# Reshaping a nanobody against Immunity protein 22

The target is Immunity protein 22 from Pedobacter miscanthi: MKFENKLGKTMYISPTERMKVIHLWMGNTALDEKTYYEYFEQEEKISHFGRNIGLDEEYDEDMIGILPIFEKPVTVQEVLQKKVPIDISSISAAIKAAGQAGINTVNAVFYITDSSITVKEPHQADYNGLSYIGAFKSAL

The starting nanobody, numbered sequentially along its chain: QVQLQESGGGLVQPGGSLRLSCAASGSISSLWGIGWYRQPPGKQREWVATIFGGGTTNYADSVKGRFAISRDNAKNTVYLQMNDLKPEDTAVYYCNAWGATKESWGQGTQVTVSS

Co-folded model of the target and the binder:
């Protein structure tokens, strides 16, 4: 189904349908908070985040969640249960994917709930100090 | 940014029950999640429970089976039903709500479980 947004851009997937998929990044970053958040800034250009995942336009800021860097690392299961809107049916798969990337505890997580996004392949080893875990069913 | 106000705290004997409320100043139906946290005396704030926009609920192991989180979108309120309360549940309880790039915390309500 198509529609145009207020900026005249053709939309092929409704916002509701876009929010049914969550793309997840997690890991342990050594960046300070200022540098960490600069990765996502979009000021009339495509952010570093957008370039890393292969976007040719700004990501939808209404779709991204960027958790503050934790003072102490937490387990992958704990953070997924607390504040990541991932469907309960997908939590085991996300833990497994994180484990396959060598990630059992994390100090940082960000995600985007936008099914219109395809993360450019080959996937980078490092997105702002974090790893791409995959796309999952959202809890939204 | 939505404003949150907790209520329903108080003094209760072990084994008792309390229901906490978290009233929001705006619609909660568009929020990605609402959670309860608690800070026991002299300890760090710890997660208790979360309810997501789609209705999924998750609980910390220490409260699973005793606490239940729910919401009433018409009243813009989230509840934490606390049953079989124990002295270790004594804490200031905070609610937290978030959507895309926006997060709010309440001021907290004291729960004291003591004989």
């Amino acid at each position: 189904m198509k529609f145009e947004n207020k900026l005249g851009k053709t939309m092929y997937i409704s916002p509701t349908e876009r929010m049914k998929v969550i793309h997840l990044w997690m890991g342990n970053t050594a960046l300070d908070e200022k540098t960490y958040y600069e990765y996502f800034e979009q000021e009339e250009k495509i952010s570093h985040f957008g370039r890393n995942i292969g976007l040719d336009e700004e990501y939808d800021e209404d779709m991204i969640g960027i958790l503050p860097i934790f003072e102490k690392p937490v387990t992958v299961q704990e953070v997924l249960q607390k504040k990541v809107p991932i469907d309960i049916s997908s939590i085991s798969a996300a833990i497994k994917a994180a484990g396959q990337a060598g990630i059992n505890t994390v100090n940082a997580v960000f995600y985007i709930t936008d099914s219109s996004i395809t993360v450019k392949e080959p996937h980078q080893a490092d997105y702002n100090g974090l790893s791409y875990i995959g796309a999952f069913k959202s809890a939204l | 940014q939505v404003q949150l106000q907790e209520s329903g705290g108080g003094l209760v004997q072990p084994g008792g029950s309390l229901r906490l409320s978290c009233a929001a100043s705006g619609s909660i139906s568009s929020l990605w999640g609402i959670g309860w946290y608690r800070q026991p005396p002299g300890k760090q704030r710890e997660w208790v429970a979360t309810i997501f926009g789609g209705g999924t609920t998750n609980y910390a192991d220490s409260v699973k089976g005793r606490f239940a989180i729910s919401r009433d979108n018409a009243k813009n309120t989230v509840y934490l039903q606390m049953n079989d309360l124990k002295p270790e549940d004594t804490a200031v309880y905070y609610c937290n709500a978030w959507g895309a790039t926006k997060e709010s915390w309440g001021q907290g309500t004291q729960v004291t479980v003591s004989s």

All structures and outcomes here are computed predictions, and no experiment supports them.

## CDR3 and CDR2 around the target's K83

What happens when the binder takes N to Y at position 96 and A to R at position 100? The candidate underperforms badly in silico. In the parent sequence, these CDR3 residues both reach the target: N96 hydrogen-bonds to its K83, and A100 rests against its D62. The larger side chains may crowd this area, as no reliable binding arrangement emerges.

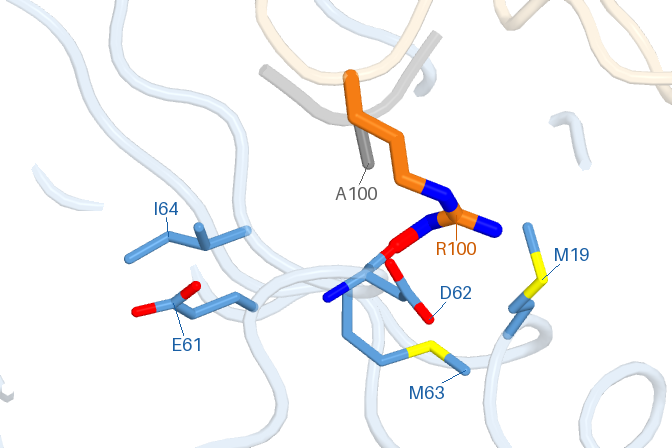
A to R at position 100 near target M19, D62 and M63, with the old side chain gray, the new one orange and the target blue. Here and below, any dashes link polar atoms that lie close in one sampled model; a bond that most other predictions lack is treated as absent in the text.

How about T to G at position 56 with W to E at position 98? These replacements are expected to reduce affinity sharply. Binder T56, in CDR2, only grazes the target, while W98 lies against target K83. A glutamate might seem a natural partner for lysine, but the complex becomes uncertain, perhaps because the ring's broad surface is missing.

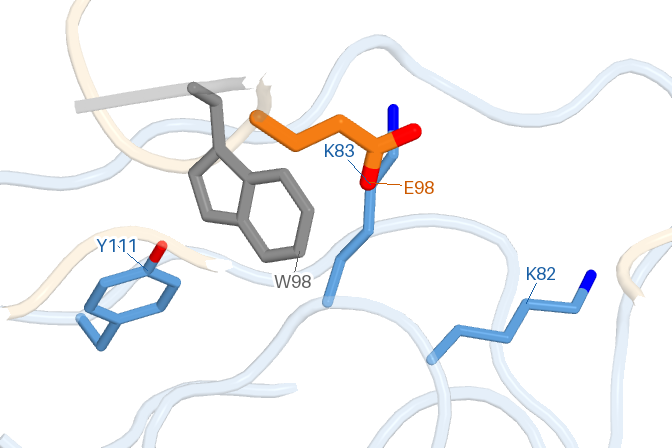
W to E at position 98, overlaid on the parent pose, near target K82, K83 and Y111.

Does F to W at position 52 work with N to P at position 96? In silico, the pair underperforms by a wide margin. Binder F52 nestles against target K83, V84, P85 and A139, where tryptophan may be too large. Proline also cannot supply asparagine's side-chain hydrogen bond to K83. With no dependable pose, either explanation remains open.

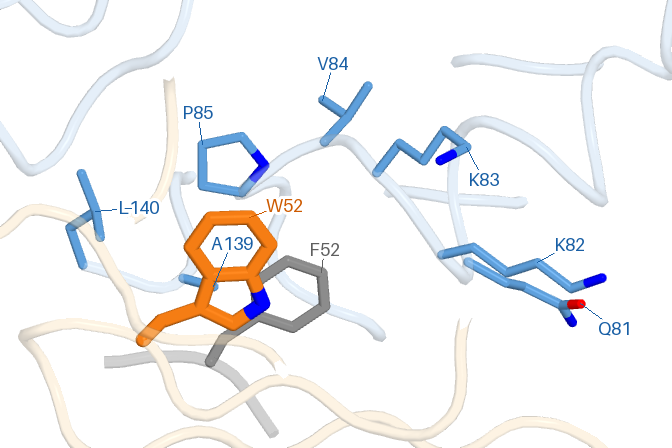
F to W at position 52 among target K83, V84, P85 and A139.

What follows from N to S at position 58 and W to D at position 98? A large loss of affinity is predicted. Binder N58 hydrogen-bonds to the backbone of target Q81, which serine may be too short to reach, and aspartate offers target K83 little packing surface. The candidate cannot be placed with confidence.

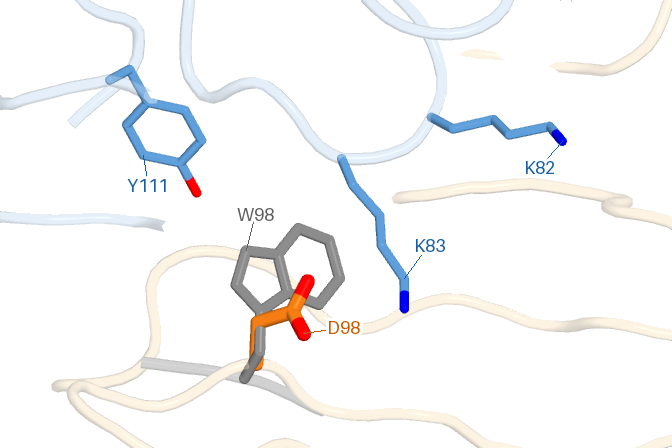
W to D at position 98, overlaid on the parent pose, beside target K82, K83 and Y111.

## The rings of CDR1 and CDR2

How does the binder respond to W to L at position 32 and N to Y at position 58? It strongly underperforms in silico. Its W32, in CDR1, spans a hydrophobic patch of target M19, M63, I64, Y111 and L140. Leucine probably covers less of it, and tyrosine may disrupt the bond to target Q81, though no trustworthy pose is available to check.

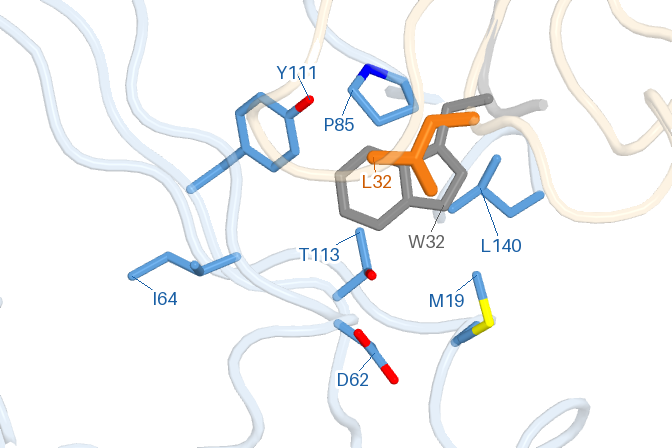
W to L at position 32 near target M19, I64, Y111 and L140.

What if CDR2 receives F to H at position 52 and T to R at position 56? This is expected to reduce affinity greatly. Histidine brings a more polar ring to the target's nonpolar V84, P85 and A139, while arginine adds bulk where threonine brushed target D87 and I88. Either could explain why the binder's placement becomes unclear.

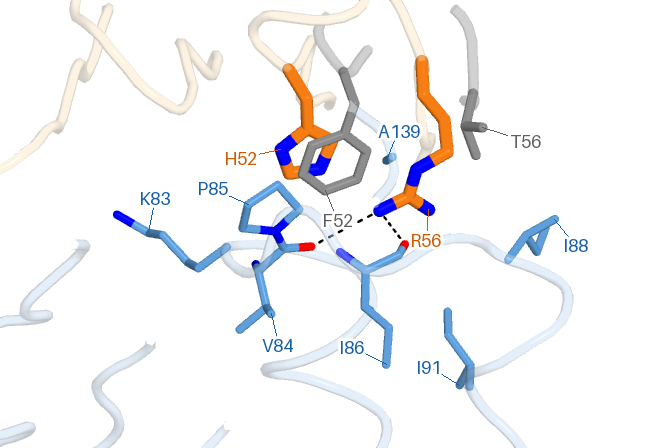
F to H at position 52 and T to R at position 56, with target V84, P85, I88 and A139.

## The CDR2 turn beside the target's A139

Where do G to P at position 54 and W to G at position 98 lead? Predicted affinity falls steeply. Binder G54 shares a backbone hydrogen bond with target A139, and proline, rigid and lacking an amide hydrogen, could upset it. Glycine at 98 removes the side chain that met target K83. No convincing complex results.

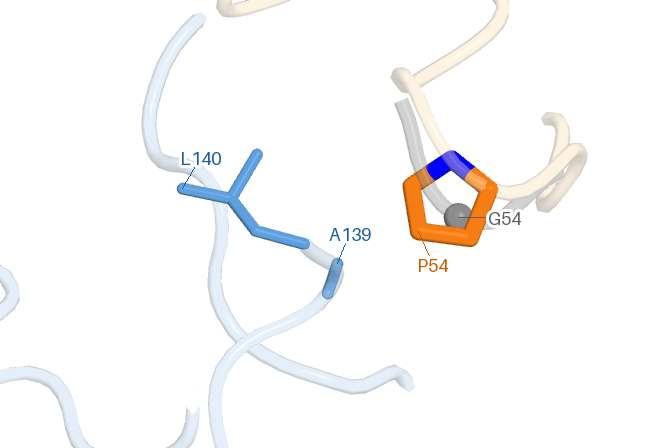
G to P at position 54, overlaid on the parent pose, beside target A139 and L140.

What about G to L at position 53 with W to F at position 98? The candidate heavily underperforms the parent sequence in silico. Binder G53 skims target A139 and L140, and phenylalanine keeps a ring available for target K83. Crowding by leucine is plausible, but the pose is unresolved and this pair cannot separate the two effects.

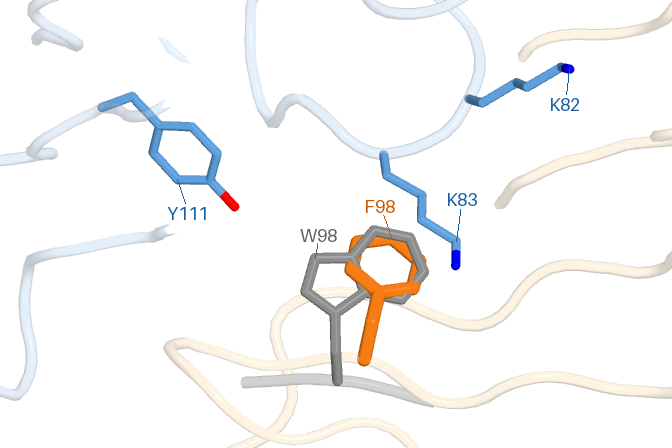
W to F at position 98 beside target K82, K83 and Y111.

Can the turn use G to T at position 53 and G to R at position 54? Together they are expected to reduce affinity severely. The glycines sit next to target A139 and L140, where a branched threonine and a long arginine may distort the backbone pairing. The modelled binder finds no settled position.

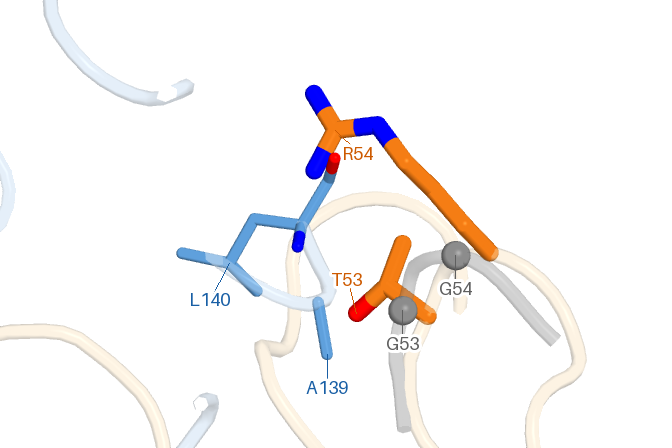
G to T at position 53 and G to R at position 54, overlaid on the parent pose, near target A139 and L140.

How do G to N at position 54 and T to N at position 56 fare? The candidate outperforms in silico and becomes the parent sequence. Binder N54 keeps the backbone bond to target A139, adds a hydrogen bond to D87 and leans on A139 and L140. Where threonine hardly touched, binder N56 contacts target I88 and bonds to its backbone. Binder G53 also gains a backbone bond to target A139. Compact amides appear to suit the polar groups here, although neither replacement can be credited alone.

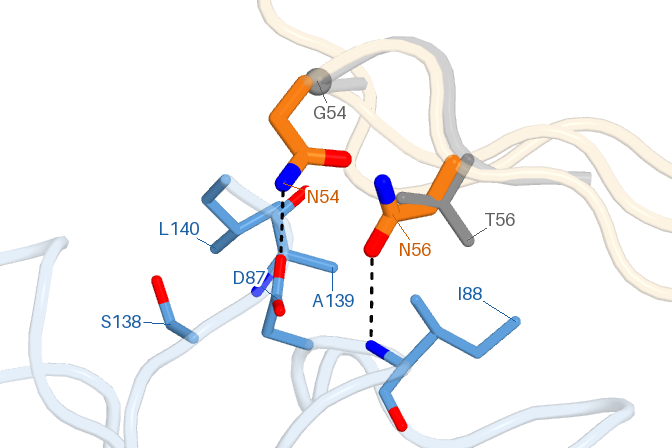
G to N at position 54 and T to N at position 56, with target D87, I88, A139 and L140.

## Aromatic side chains and their neighbors

What comes of N to Q at position 58 and W to P at position 98? A major drop in affinity is expected. Glutamine retains an amide but may overshoot the backbone of target Q81. Proline removes the aromatic surface against target K83 and could bend CDR3. The resulting pose is unreliable.

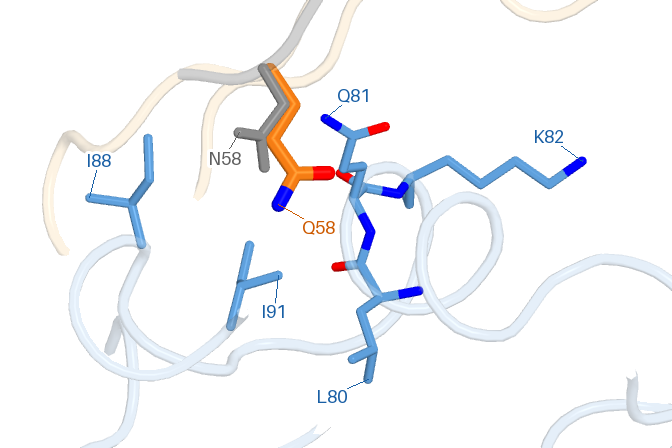
N to Q at position 58, overlaid on the parent pose, near target L80, Q81 and K82.

Do F to L at position 52 and N to S at position 56 suit CDR2? They underperform markedly in silico. Leucine still meets target P85 and A139 but loses V84. Serine gives up both the bond and the packing with target I88, merely brushing A139. Binder Y37 gains contact with target K83, apparently too little to compensate.

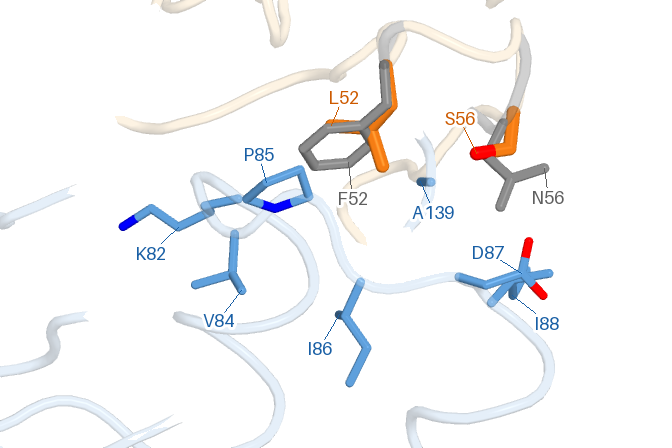
F to L at position 52 and N to S at position 56, among target V84, P85, I88 and A139.

What is the effect of W to K at position 32 with N to Y at position 54? The pair is expected to reduce affinity drastically. Lysine puts a charge where tryptophan covered the hydrophobic patch, and tyrosine may not fit where asparagine bonded to target D87. No clear binding mode survives.

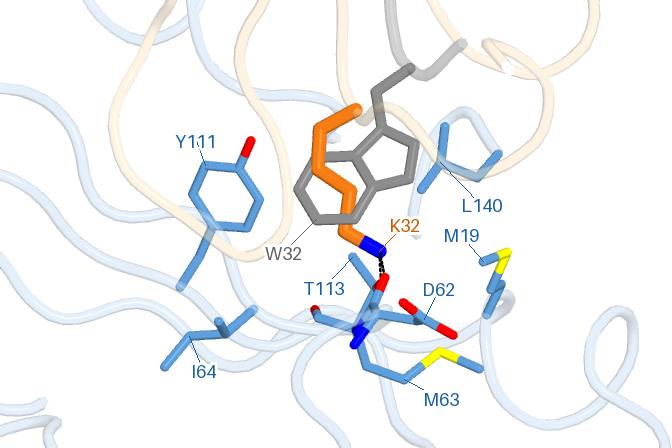
W to K at position 32 near target M63, I64, Y111 and L140.

And if N to Y at position 54 accompanies W to E at position 98? This candidate also underperforms severely in silico. It lacks both the amide that reached target D87 and the ring that lay on target K83. Its placement is doubtful, and either loss could be responsible.

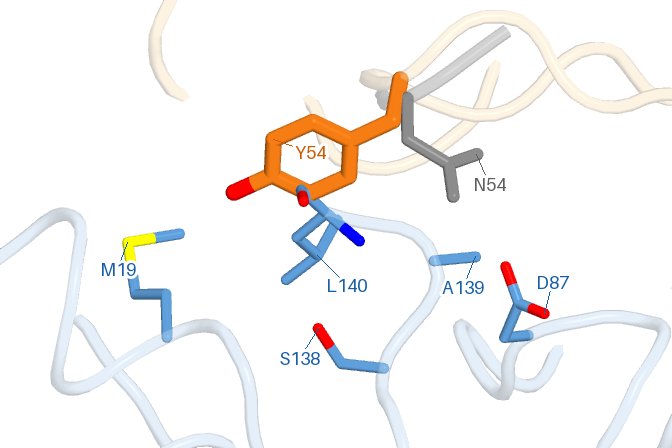
N to Y at position 54, overlaid on the parent pose, beside target D87, A139 and L140.

How does CDR3 take W to F at position 98 with T to S at position 101? These replacements are expected to enhance affinity, and both enter the parent sequence. Binder F98 lies against target K83 as tryptophan did, neither residue at 101 holds a steady contact, and binder F52 now touches target Q81. The contacts do not clearly explain the gain. They do suggest that phenylalanine is acceptable, so leucine at 53 is the likelier culprit in the earlier pairing.

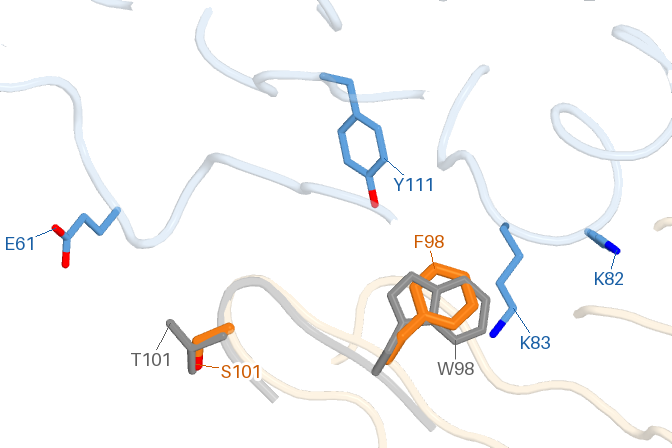
W to F at position 98 and T to S at position 101, with target E61, K82, K83 and Y111.

## Backbone contacts along CDR2

What do T to P at position 50 and N to W at position 56 bring? Computed affinity is much lower. Binder T50 and N56 hydrogen-bond to the target backbone at K82 and I88, respectively, and pack against those residues. Neither proline nor tryptophan is likely to reproduce that geometry, and no credible pose appears.

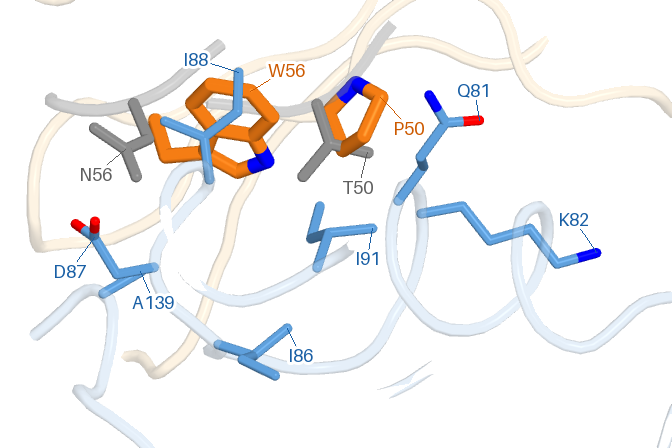
T to P at position 50 and N to W at position 56, overlaid on the parent pose, near target K82, D87 and I88.

What results from G to A at position 53 and G to R at position 99? The candidate outperforms by a wide margin in silico and becomes the parent sequence. Binder A53 packs against target L140 in place of glycine's backbone bond to A139, while position 99 still makes no lasting contact. Elsewhere, binder S101 gains a hydrogen bond to the backbone of target I66, as binder W32 and A100 lose touch with target I64 and D62, respectively. A methyl group may fill a small gap, and arginine may reshape CDR3, but their contributions cannot be separated.

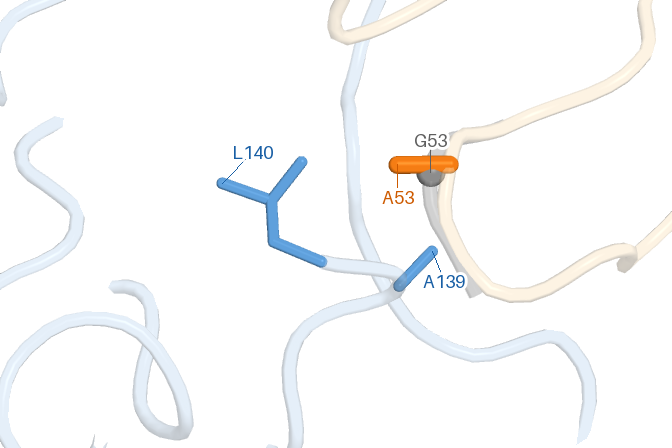
G to A at position 53 beside target A139 and L140.

How do W to F at position 32 and N to F at position 54 compare with the parent sequence? They are expected to reduce affinity substantially. The smaller ring at 32 may cover less of target M19, M63, Y111 and L140, and a phenyl side chain at 54 cannot hydrogen-bond to target D87. The complex is too uncertain to show new contacts.

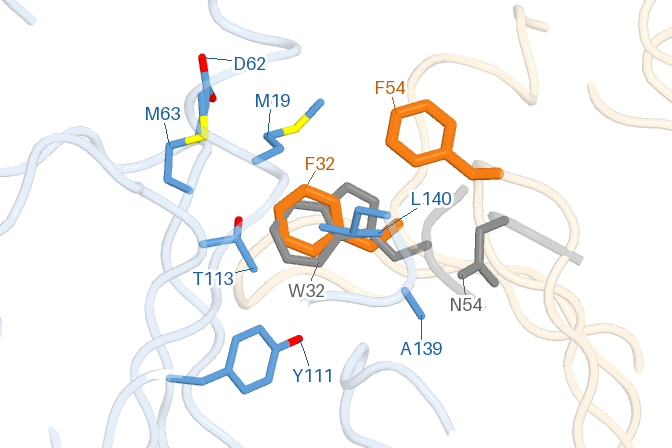
W to F at position 32 and N to F at position 54, with target M19, M63, Y111, A139 and L140.

## The whole interface

The best design, which far outperforms the starting nanobody in silico and has a confidently predicted interface, is: QVQLQESGGGLVQPGGSLRLSCAASGSISSLWGIGWYRQPPGKQREWVATIFANGNTNYADSVKGRFAISRDNAKNTVYLQMNDLKPEDTAVYYCNAFRASKESWGQGTQVTVSS

It carries the new residues A53, N54, N56, F98, R99 and S101.

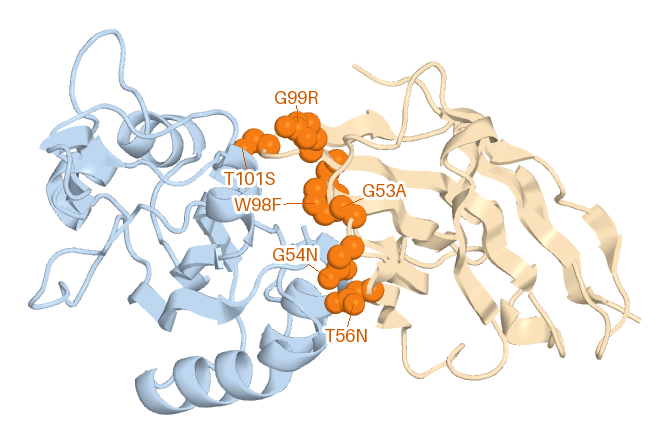
The final complex, with the target pale blue, the binder pale orange and the changed side chains as orange spheres.

The predictions favor aromatic binder residues: W32 over the target's M19, M63, Y111 and L140, F52 against its V84 and P85, and phenylalanine or tryptophan at 98 along its K83. That lysine also receives packing from binder Y37, a hydrogen bond from N96 and a salt bridge from E103, while binder W47 rests on target Q81 and K82.

They also favor short polar side chains. Binder T50, N56, N58 and S101 bond to the target backbone at K82, I88, Q81 and I66, respectively, and binder N54 engages target D87 and A139. Beside it, a small alanine at 53 meets target L140.

Candidates fare poorly in silico when they replace binder W32, F52, N58 or N96, lose the aromatic ring at 98, exceed alanine's size at 53, add bulky residues at 54 or 56, or put proline into the interface. Since all replacements come in pairs, these position-by-position preferences remain inferences.